# Nanobody swaps against a Clostridium GyrI-like protein

The target was a GyrI-like domain-containing protein from Clostridium.

Target sequence: MYNKSEKKKEWVTNPFSITGQIQLKKVEEFQVVYIRHTGNYTSLAKEYARLMENLFRAAAKQKLLKADENQVLAMYHDNPEFGKEEQFRTSLCITVPKSCTAKEDGILGVMTIEGGLYNFRFFS

Starting nanobody, numbered sequentially: QVQLQQSGGGLVQAGGSLRLSCAASGRTSDLLGYGWFRQAPGKEREFVGGILKIGGFPTYADSVRGRFTISRDDAKATVYLQMNSLKPEDTAVYYCATGTEYYGLDSEESYDIWGQGTQVTVSS

The two are predicted to dock like this:
């Protein structure tokens, strides 16, 4: 979900939970590796297991998985109240531990998230 | 330094249910996920299902999909295999496994630590 400042993008820790509450959380700069999906949320749900398997396998190949240091996040780049559902962009992300170096490959993108205040949606 | 202790097997009539437990002890912080495997007499060991420690859906072999469910209890460091609608062909020794490398949940290469095995016998 965008606002005028990209620093306030919403992060989701469990993208398929039924209910969530939003918390503002100040975070330091961090890096993620990701796989991007374009399409409506029904198609995302159908592909989720495949996308997560590819994400984890590619991250493992780069030696990025440190179980207690990684978080799995989703970023929803589009406002669901506007735009065409088939063009919604979702990034499925794993945080990169500070001890690791990530690089883009044919599967993973890499992006650096600036420090700042972000909305986190938590689902139970 | 991680150990897996299994429990919960036994004899059950076809159509019945059993729940297997696998308790992890030791330093579990580096573990990436858990797998369940089974071996029937005279057959090679086969994947039953698995679950990532962080962020993943459970994955199941086609022969058990819809009948078996994997769940975790993080407070007890325990993973479970709920087996419903059991069939005589489900008779096997069941193993839980875990590890620090990821080559796919269904790949035995992902697992370097194995439980002792639990016999499940399904009578007709």
């Amino acid at each position: 979900m965008y606002n005028k400042s990209e620093k306030k993008k919403e992060w989701v820790t469990n993208p398929f939970s039924i209910t969530g509450q939003i918390q503002l959380k100040k975070v330091e700069e961090f890096q993620v590796v990701y796989i991007r999906h374009t399409g409506n949320y029904t198609s995302l749900a159908k592909e989720y297991a495949r996308l997560m398997e590819n994400l984890f396998r590619a991250a493992a190949k780069q030696k990025l998985l440190k179980a207690d240091e990684n978080q799995v996040l989703a970023m929803y780049h589009d406002n669901p109240e506007f735009g065409k559902e088939e063009q919604f962009r979702t990034s499925l992300c794993i945080t990169v531990p500070k001890s690791c170096t990530a690089k883009e490959d044919g599967i993973l993108g890499v992006m650096t998230i600036e420090g700042g205040l972000y909305n986190f949606r938590f689902f139970s | 330094q991680v150990q897996l202790q299994q429990s919960g097997g036994g004899l059950v009539q076809a159509g019945g249910s059993l729940r297997l437990s696998c308790a992890a002890s030791g330093r579990t912080s580096d573990l990436l996920g858990y797998g369940w495997f089974r071996q029937a007499p005279g057959k090679e060991r086969e994947f039953v299902g698995g679950i990532l420690k962080i962020g993943g859906f459970p994955t199941y072999a086609d022969s058990v999909r819809g009948r078996f469910t994997i769940s975790r209890d993080d407070a007890k460091a325990t993973v479970y295999l709920q087996m419903n609608s059991l069939k005589p062909e489900d008779t096997a020794v069941y193993y839980c496994a875990t590890g620090t490398e990821y080559y796919g949940l269904d790949s035995e290469e992902s697992y370097d630590i194995w439980g002792q095995g639990t016999q499940v016998t399904v009578s007709s």

All structures, and all judgments of whether binding rose, fell or held steady, came from computation rather than measurement.

## Step 1: F57W, E101D, Y102F

Binder F57, in CDR2, lay against target F16, Y48 and A49. In CDR3, E101 formed a salt bridge with target K63, while Y102 touched target E53, F56, R57 and A60, hydrogen-bonding to E53.

Predicted binding was weaker, and the starting sequence remained the parent. No reliable pose emerged to show which swap was responsible.

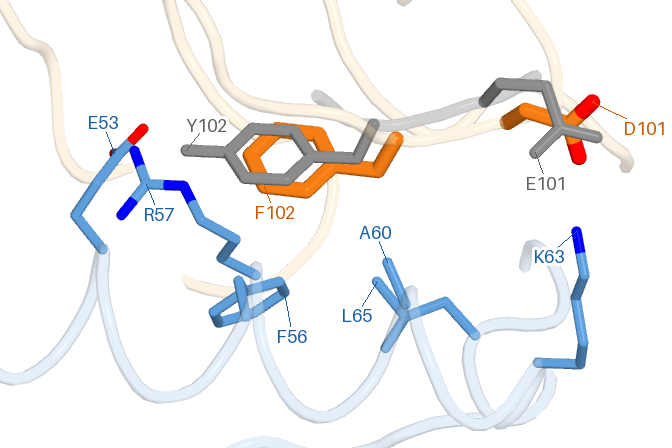
Y102F and E101D, with old side chains gray, new ones orange and target residues, including E53, F56 and K63, blue. These views use one predicted model apiece and draw its polar contacts as dashes; the text goes by what most predictions agree on, which may be fewer bonds.

## Step 2: G33V, Y103D

G33, in CDR1, had no consistent target contact. Y103, in CDR3, made a backbone hydrogen bond to target R57.

The pair was expected to enhance affinity and joined the parent sequence. V33 made no lasting contact, D103 only grazed R57, and binder Y102 lost its hydrogen bond to target E53. An acid near arginine may have helped, but the contacts did not explain the gain.

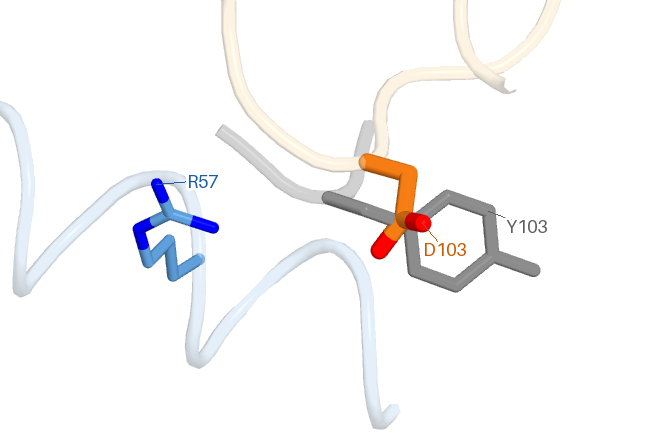
Y103D beside target R57.

## Step 3: I54V, F57W, P58K

In the new parent's CDR2, I54 touched target F56 and N70, F57 touched only target M52, and P58 had no regular partner.

This variant was predicted to bind far better, and all three swaps were kept. W57 spread across target Y48, A49, M52 and F56, V54 added target L65, and K58 found no steady contact. Binder Y102 regained its hydrogen bond, although binder D74 now sat near the like-charged target D68. The broad indole plausibly covered this hydrophobic helix face better, but it was not tested alone and had not rescued step 1.

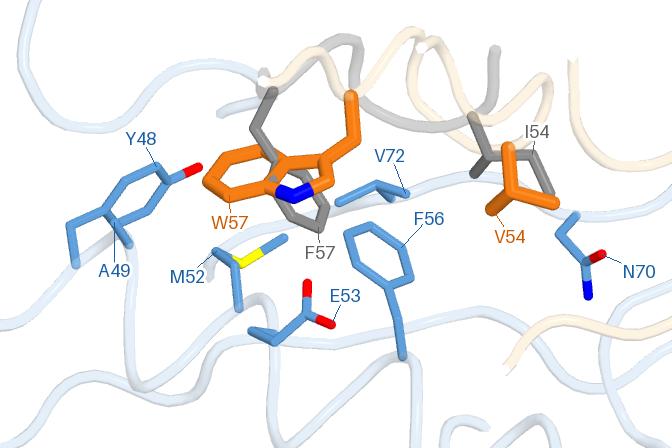
F57W and I54V with target Y48, A49, M52, F56 and N70.

## Step 4: K53H, G55M, G104E

Binder K53 rested on target A67. G55 brushed target V72, and G104 skimmed target E53 and R57.

Predicted binding was much weaker, so the parent sequence stood. The model gave no dependable pose. Replacing two glycines may have crowded the interface or strained the loops.

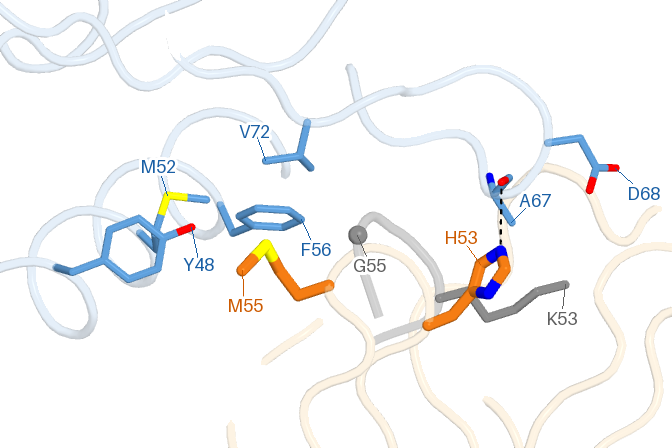
G55M and K53H near target F56, A67, D68 and V72.

## Step 5: G55S, Y102E, G104L

The same two marginally contacting glycines were swapped along with Y102, whose ring lay over target E53, F56, R57 and A60.

The combination was expected to reduce affinity sharply and was dropped. Without a trustworthy pose, the cause stayed uncertain, but glutamate would have replaced an aromatic surface with negative charge beside target E53.

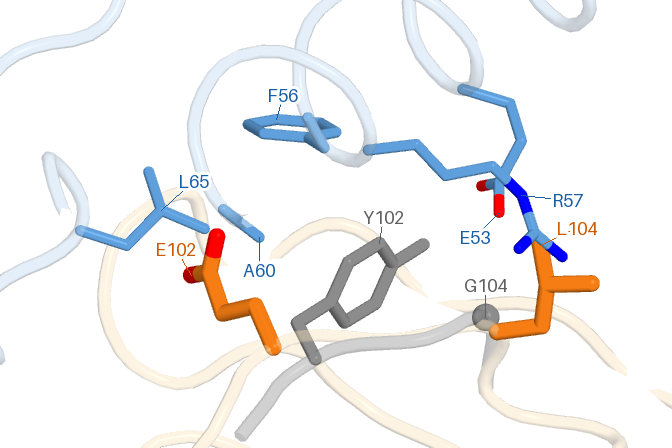
Y102E and G104L, laid onto the earlier design's pose, with target E53, F56, R57 and A60.

## Step 6: G56N

Binder G56, in CDR2, had no steady contact with the target.

Predicted binding was stronger, and N56 entered the parent sequence. It had no stable partner either, but binder Y102 gained target L65 while binder K53 left target A67. The benefit was probably indirect, perhaps through a change in loop shape.

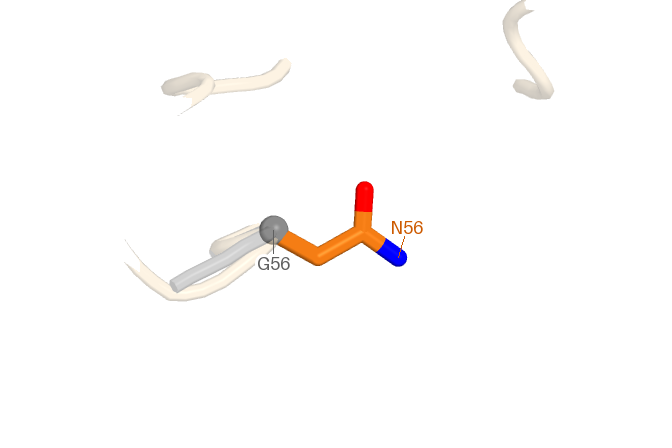
G56N, with no target residue close enough to be drawn.

## Step 7: V54W, W57M

V54 nestled against target F56, L65 and N70. W57 covered target Y48, A49, M52 and F56 and by now also hydrogen-bonded to target E53.

This design was predicted to bind far worse and was discarded. W54 added target A67, which binder K53 also regained, but M57 kept only M52 and F56, and binder Y102 lost L65. Extra bulk at 54 apparently could not make up for reduced coverage at 57, and may itself have disturbed the fit.

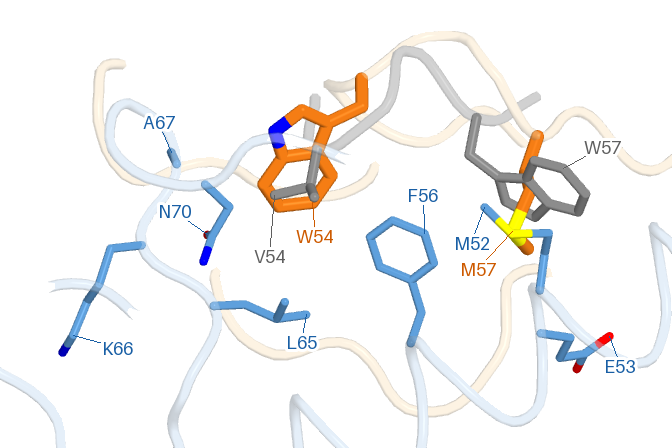
V54W and W57M with target M52, F56, L65, A67 and N70.

## Step 8: L32F

L32, in CDR1, leaned on L65 and A67 in a target loop.

The swap was expected to reduce affinity, so leucine stayed. F32 reached the same two residues, but binder V54 lost L65. The larger ring probably disrupted a neighbor's packing without adding a partner of its own.

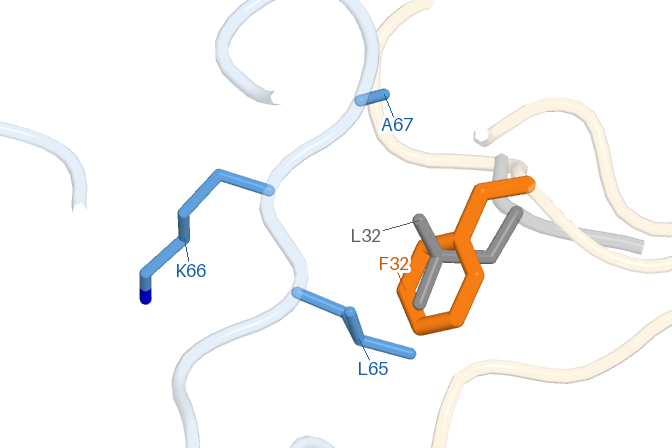
L32F against target L65, K66 and A67.

## Step 9: L32H, E101D

Here L32, with its contacts to target L65 and A67, was swapped together with E101, the salt-bridge partner of target K63.

Predicted binding was weaker, and neither swap was kept. H32 touched target K66 and A67 and hydrogen-bonded to the L65 backbone. D101 preserved the salt bridge, but binder Y102 lost L65. As in step 8, a ring at 32 may have upset the packing around L65, though the shorter acid could also have contributed.

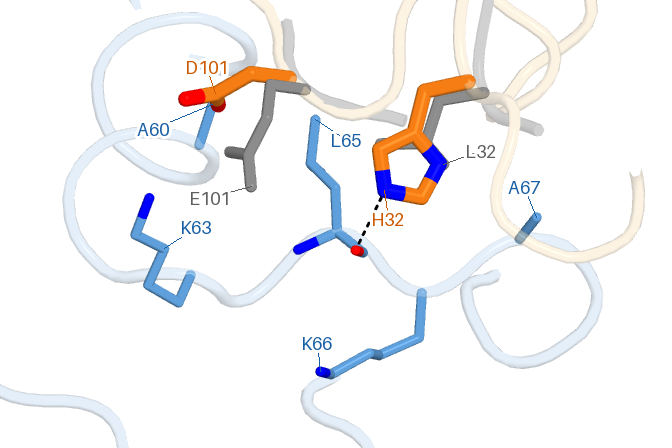
L32H and E101D with target K63, L65, K66 and A67.

## Step 10: V54Q, W57F

V54 contacted target F56, L65 and N70, while W57 spanned the target helix from Y48 to F56.

The variant was predicted to bind worse, leaving the parent unchanged. Q54 gained a hydrogen bond to N70 but gave up L65, and F57 lost Y48 and the bond to E53. Binder Y102 also lost its packing against target E53, which now had the like-charged binder D106 nearby. One new polar bond seemingly did not repay these losses.

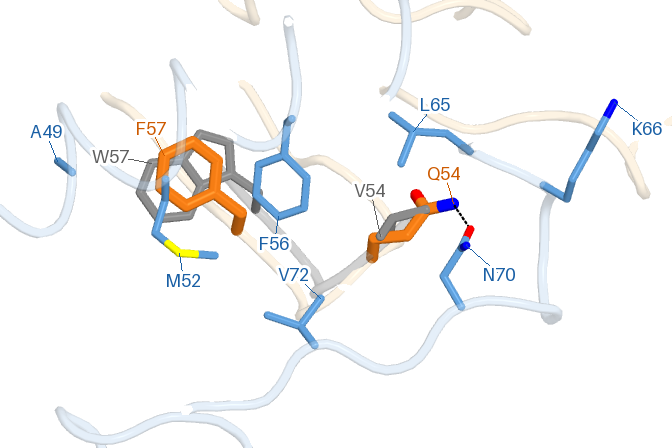
V54Q and W57F with target A49, M52, F56, L65 and N70.

## Step 11: L31S, Y102Q

L31, in CDR1, only brushed target A67. Y102 lay across target E53, F56, R57, A60 and L65.

Predicted binding was far weaker, and the pair was set aside. No credible pose was found. Losing the extensively packed ring seemed the likelier cause, although L31 could have supported its own loop.

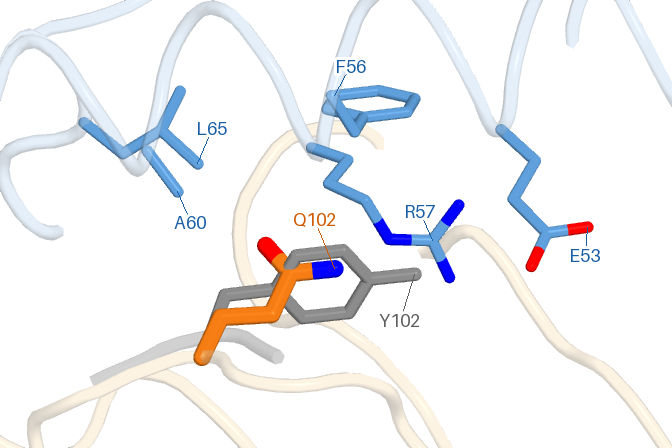
Y102Q with target E53, F56, R57, A60 and L65.

## Step 12: G55D, W57S, Y102K

G55 made only a glancing contact with target V72, whereas W57 and Y102 flanked target F56 and both hydrogen-bonded to target E53.

These swaps were expected to reduce affinity greatly and were not adopted. The pose was unresolved, but removing both aromatics presumably stripped away much of the hydrophobic interface.

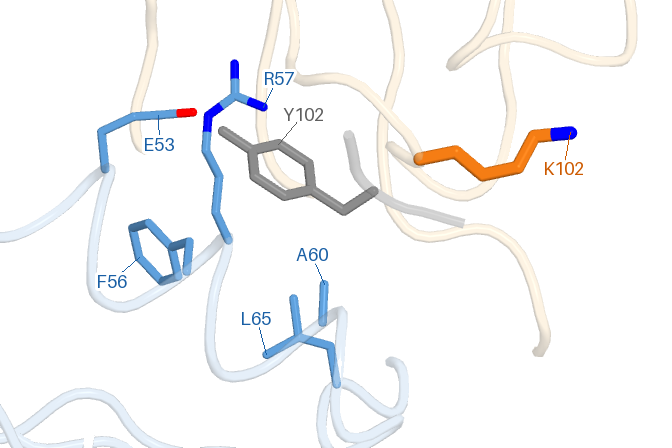
Y102K, laid onto the earlier design's pose, with target E53, F56, R57 and A60.

## Step 13: L52F, K53R

In CDR2, L52 touched target F56, and K53 now formed a salt bridge with target D68.

This version was predicted to bind worse, so the parent was retained. F52 added target L65, and R53 held the salt bridge while adding target A67. However, binder V54 lost F56, and binder Y102 lost packing on E53 and A60. The larger side chains may have nudged their neighbors off the helix.

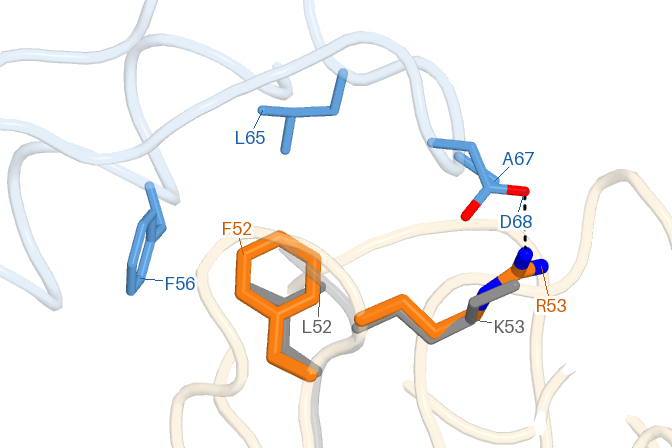
L52F and K53R with target F56, L65, A67 and D68.

## Step 14: Y102F

This swap removed just the hydroxyl of Y102, which hydrogen-bonded to target E53 while the ring contacted the surrounding patch.

Predicted binding was about the same, and the parent kept tyrosine. F102 lost E53 but retained target F56, R57, A60 and L65. The ring therefore seemed to matter more than the hydrogen bond, and this swap alone was unlikely to explain step 1.

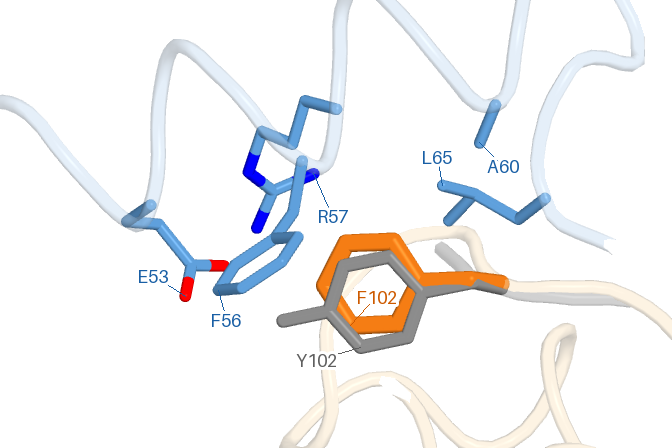
Y102F with target E53, F56, R57, A60 and L65.

## Step 15: L52F, W57F

L52 and W57 both touched target F56, with W57 also reaching target Y48, A49, M52 and E53.

Predicted binding was much weaker, and the pair was rejected. F52 added target L65, but F57 lost Y48 and E53. Binder V54 lost F56 and L65, and the salt bridge from binder E101 to target K63 broke. Crowding at 52 probably compounded the reduced coverage at 57.

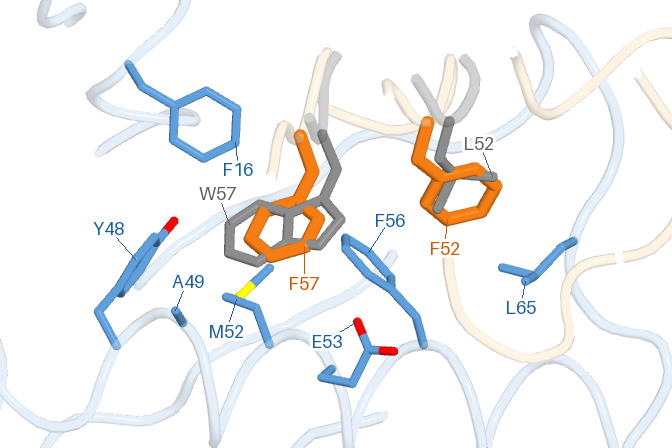
W57F and L52F with target Y48, A49, M52, F56 and L65.

## The final design

The best design was the one from step 6, carrying G33V, I54V, G56N, F57W, P58K and Y103D. It was predicted to bind far better than the start, with a confidently modelled interface in which D103 made both a salt bridge and a backbone hydrogen bond to target R57.

Final sequence: QVQLQQSGGGLVQAGGSLRLSCAASGRTSDLLVYGWFRQAPGKEREFVGGILKVGNWKTYADSVRGRFTISRDDAKATVYLQMNSLKPEDTAVYYCATGTEYDGLDSEESYDIWGQGTQVTVSS

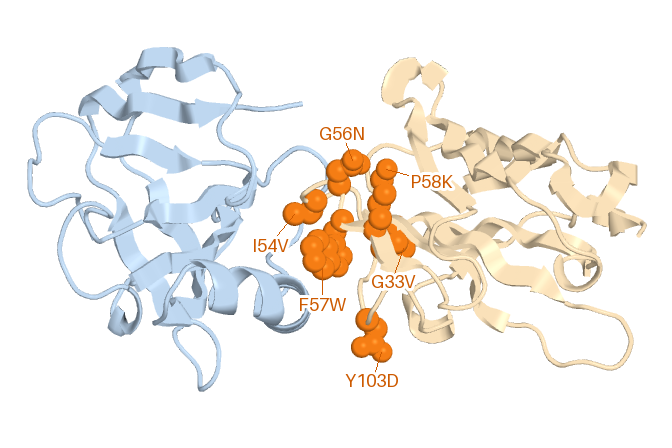
The final complex, with the target pale blue, the binder pale orange and side chains that differ from the start as orange spheres.

## What this target wants from a binder

The predictions favored two aromatics around target F56: tryptophan at binder 57, extending over target Y48, A49 and M52, and tyrosine or phenylalanine at 102, covering target R57, A60 and L65. Between and beside them, aliphatic L32, L52 and V54 suited the surface formed by target F56, L65 and A67. Asparagine at 56 helped, apparently indirectly.

Complementary charges lined this patch, with binder K53, E101 and D103 facing target D68, K63 and R57, although none was tested alone.

The predictions disfavored rings at 32, 52 or 54, smaller residues at 57, nonaromatic residues at 102, and replacement of G55 or G104. Apart from L32F, those warnings came from combined swaps. New contacts repeatedly failed to improve predicted binding when neighboring residues lost theirs.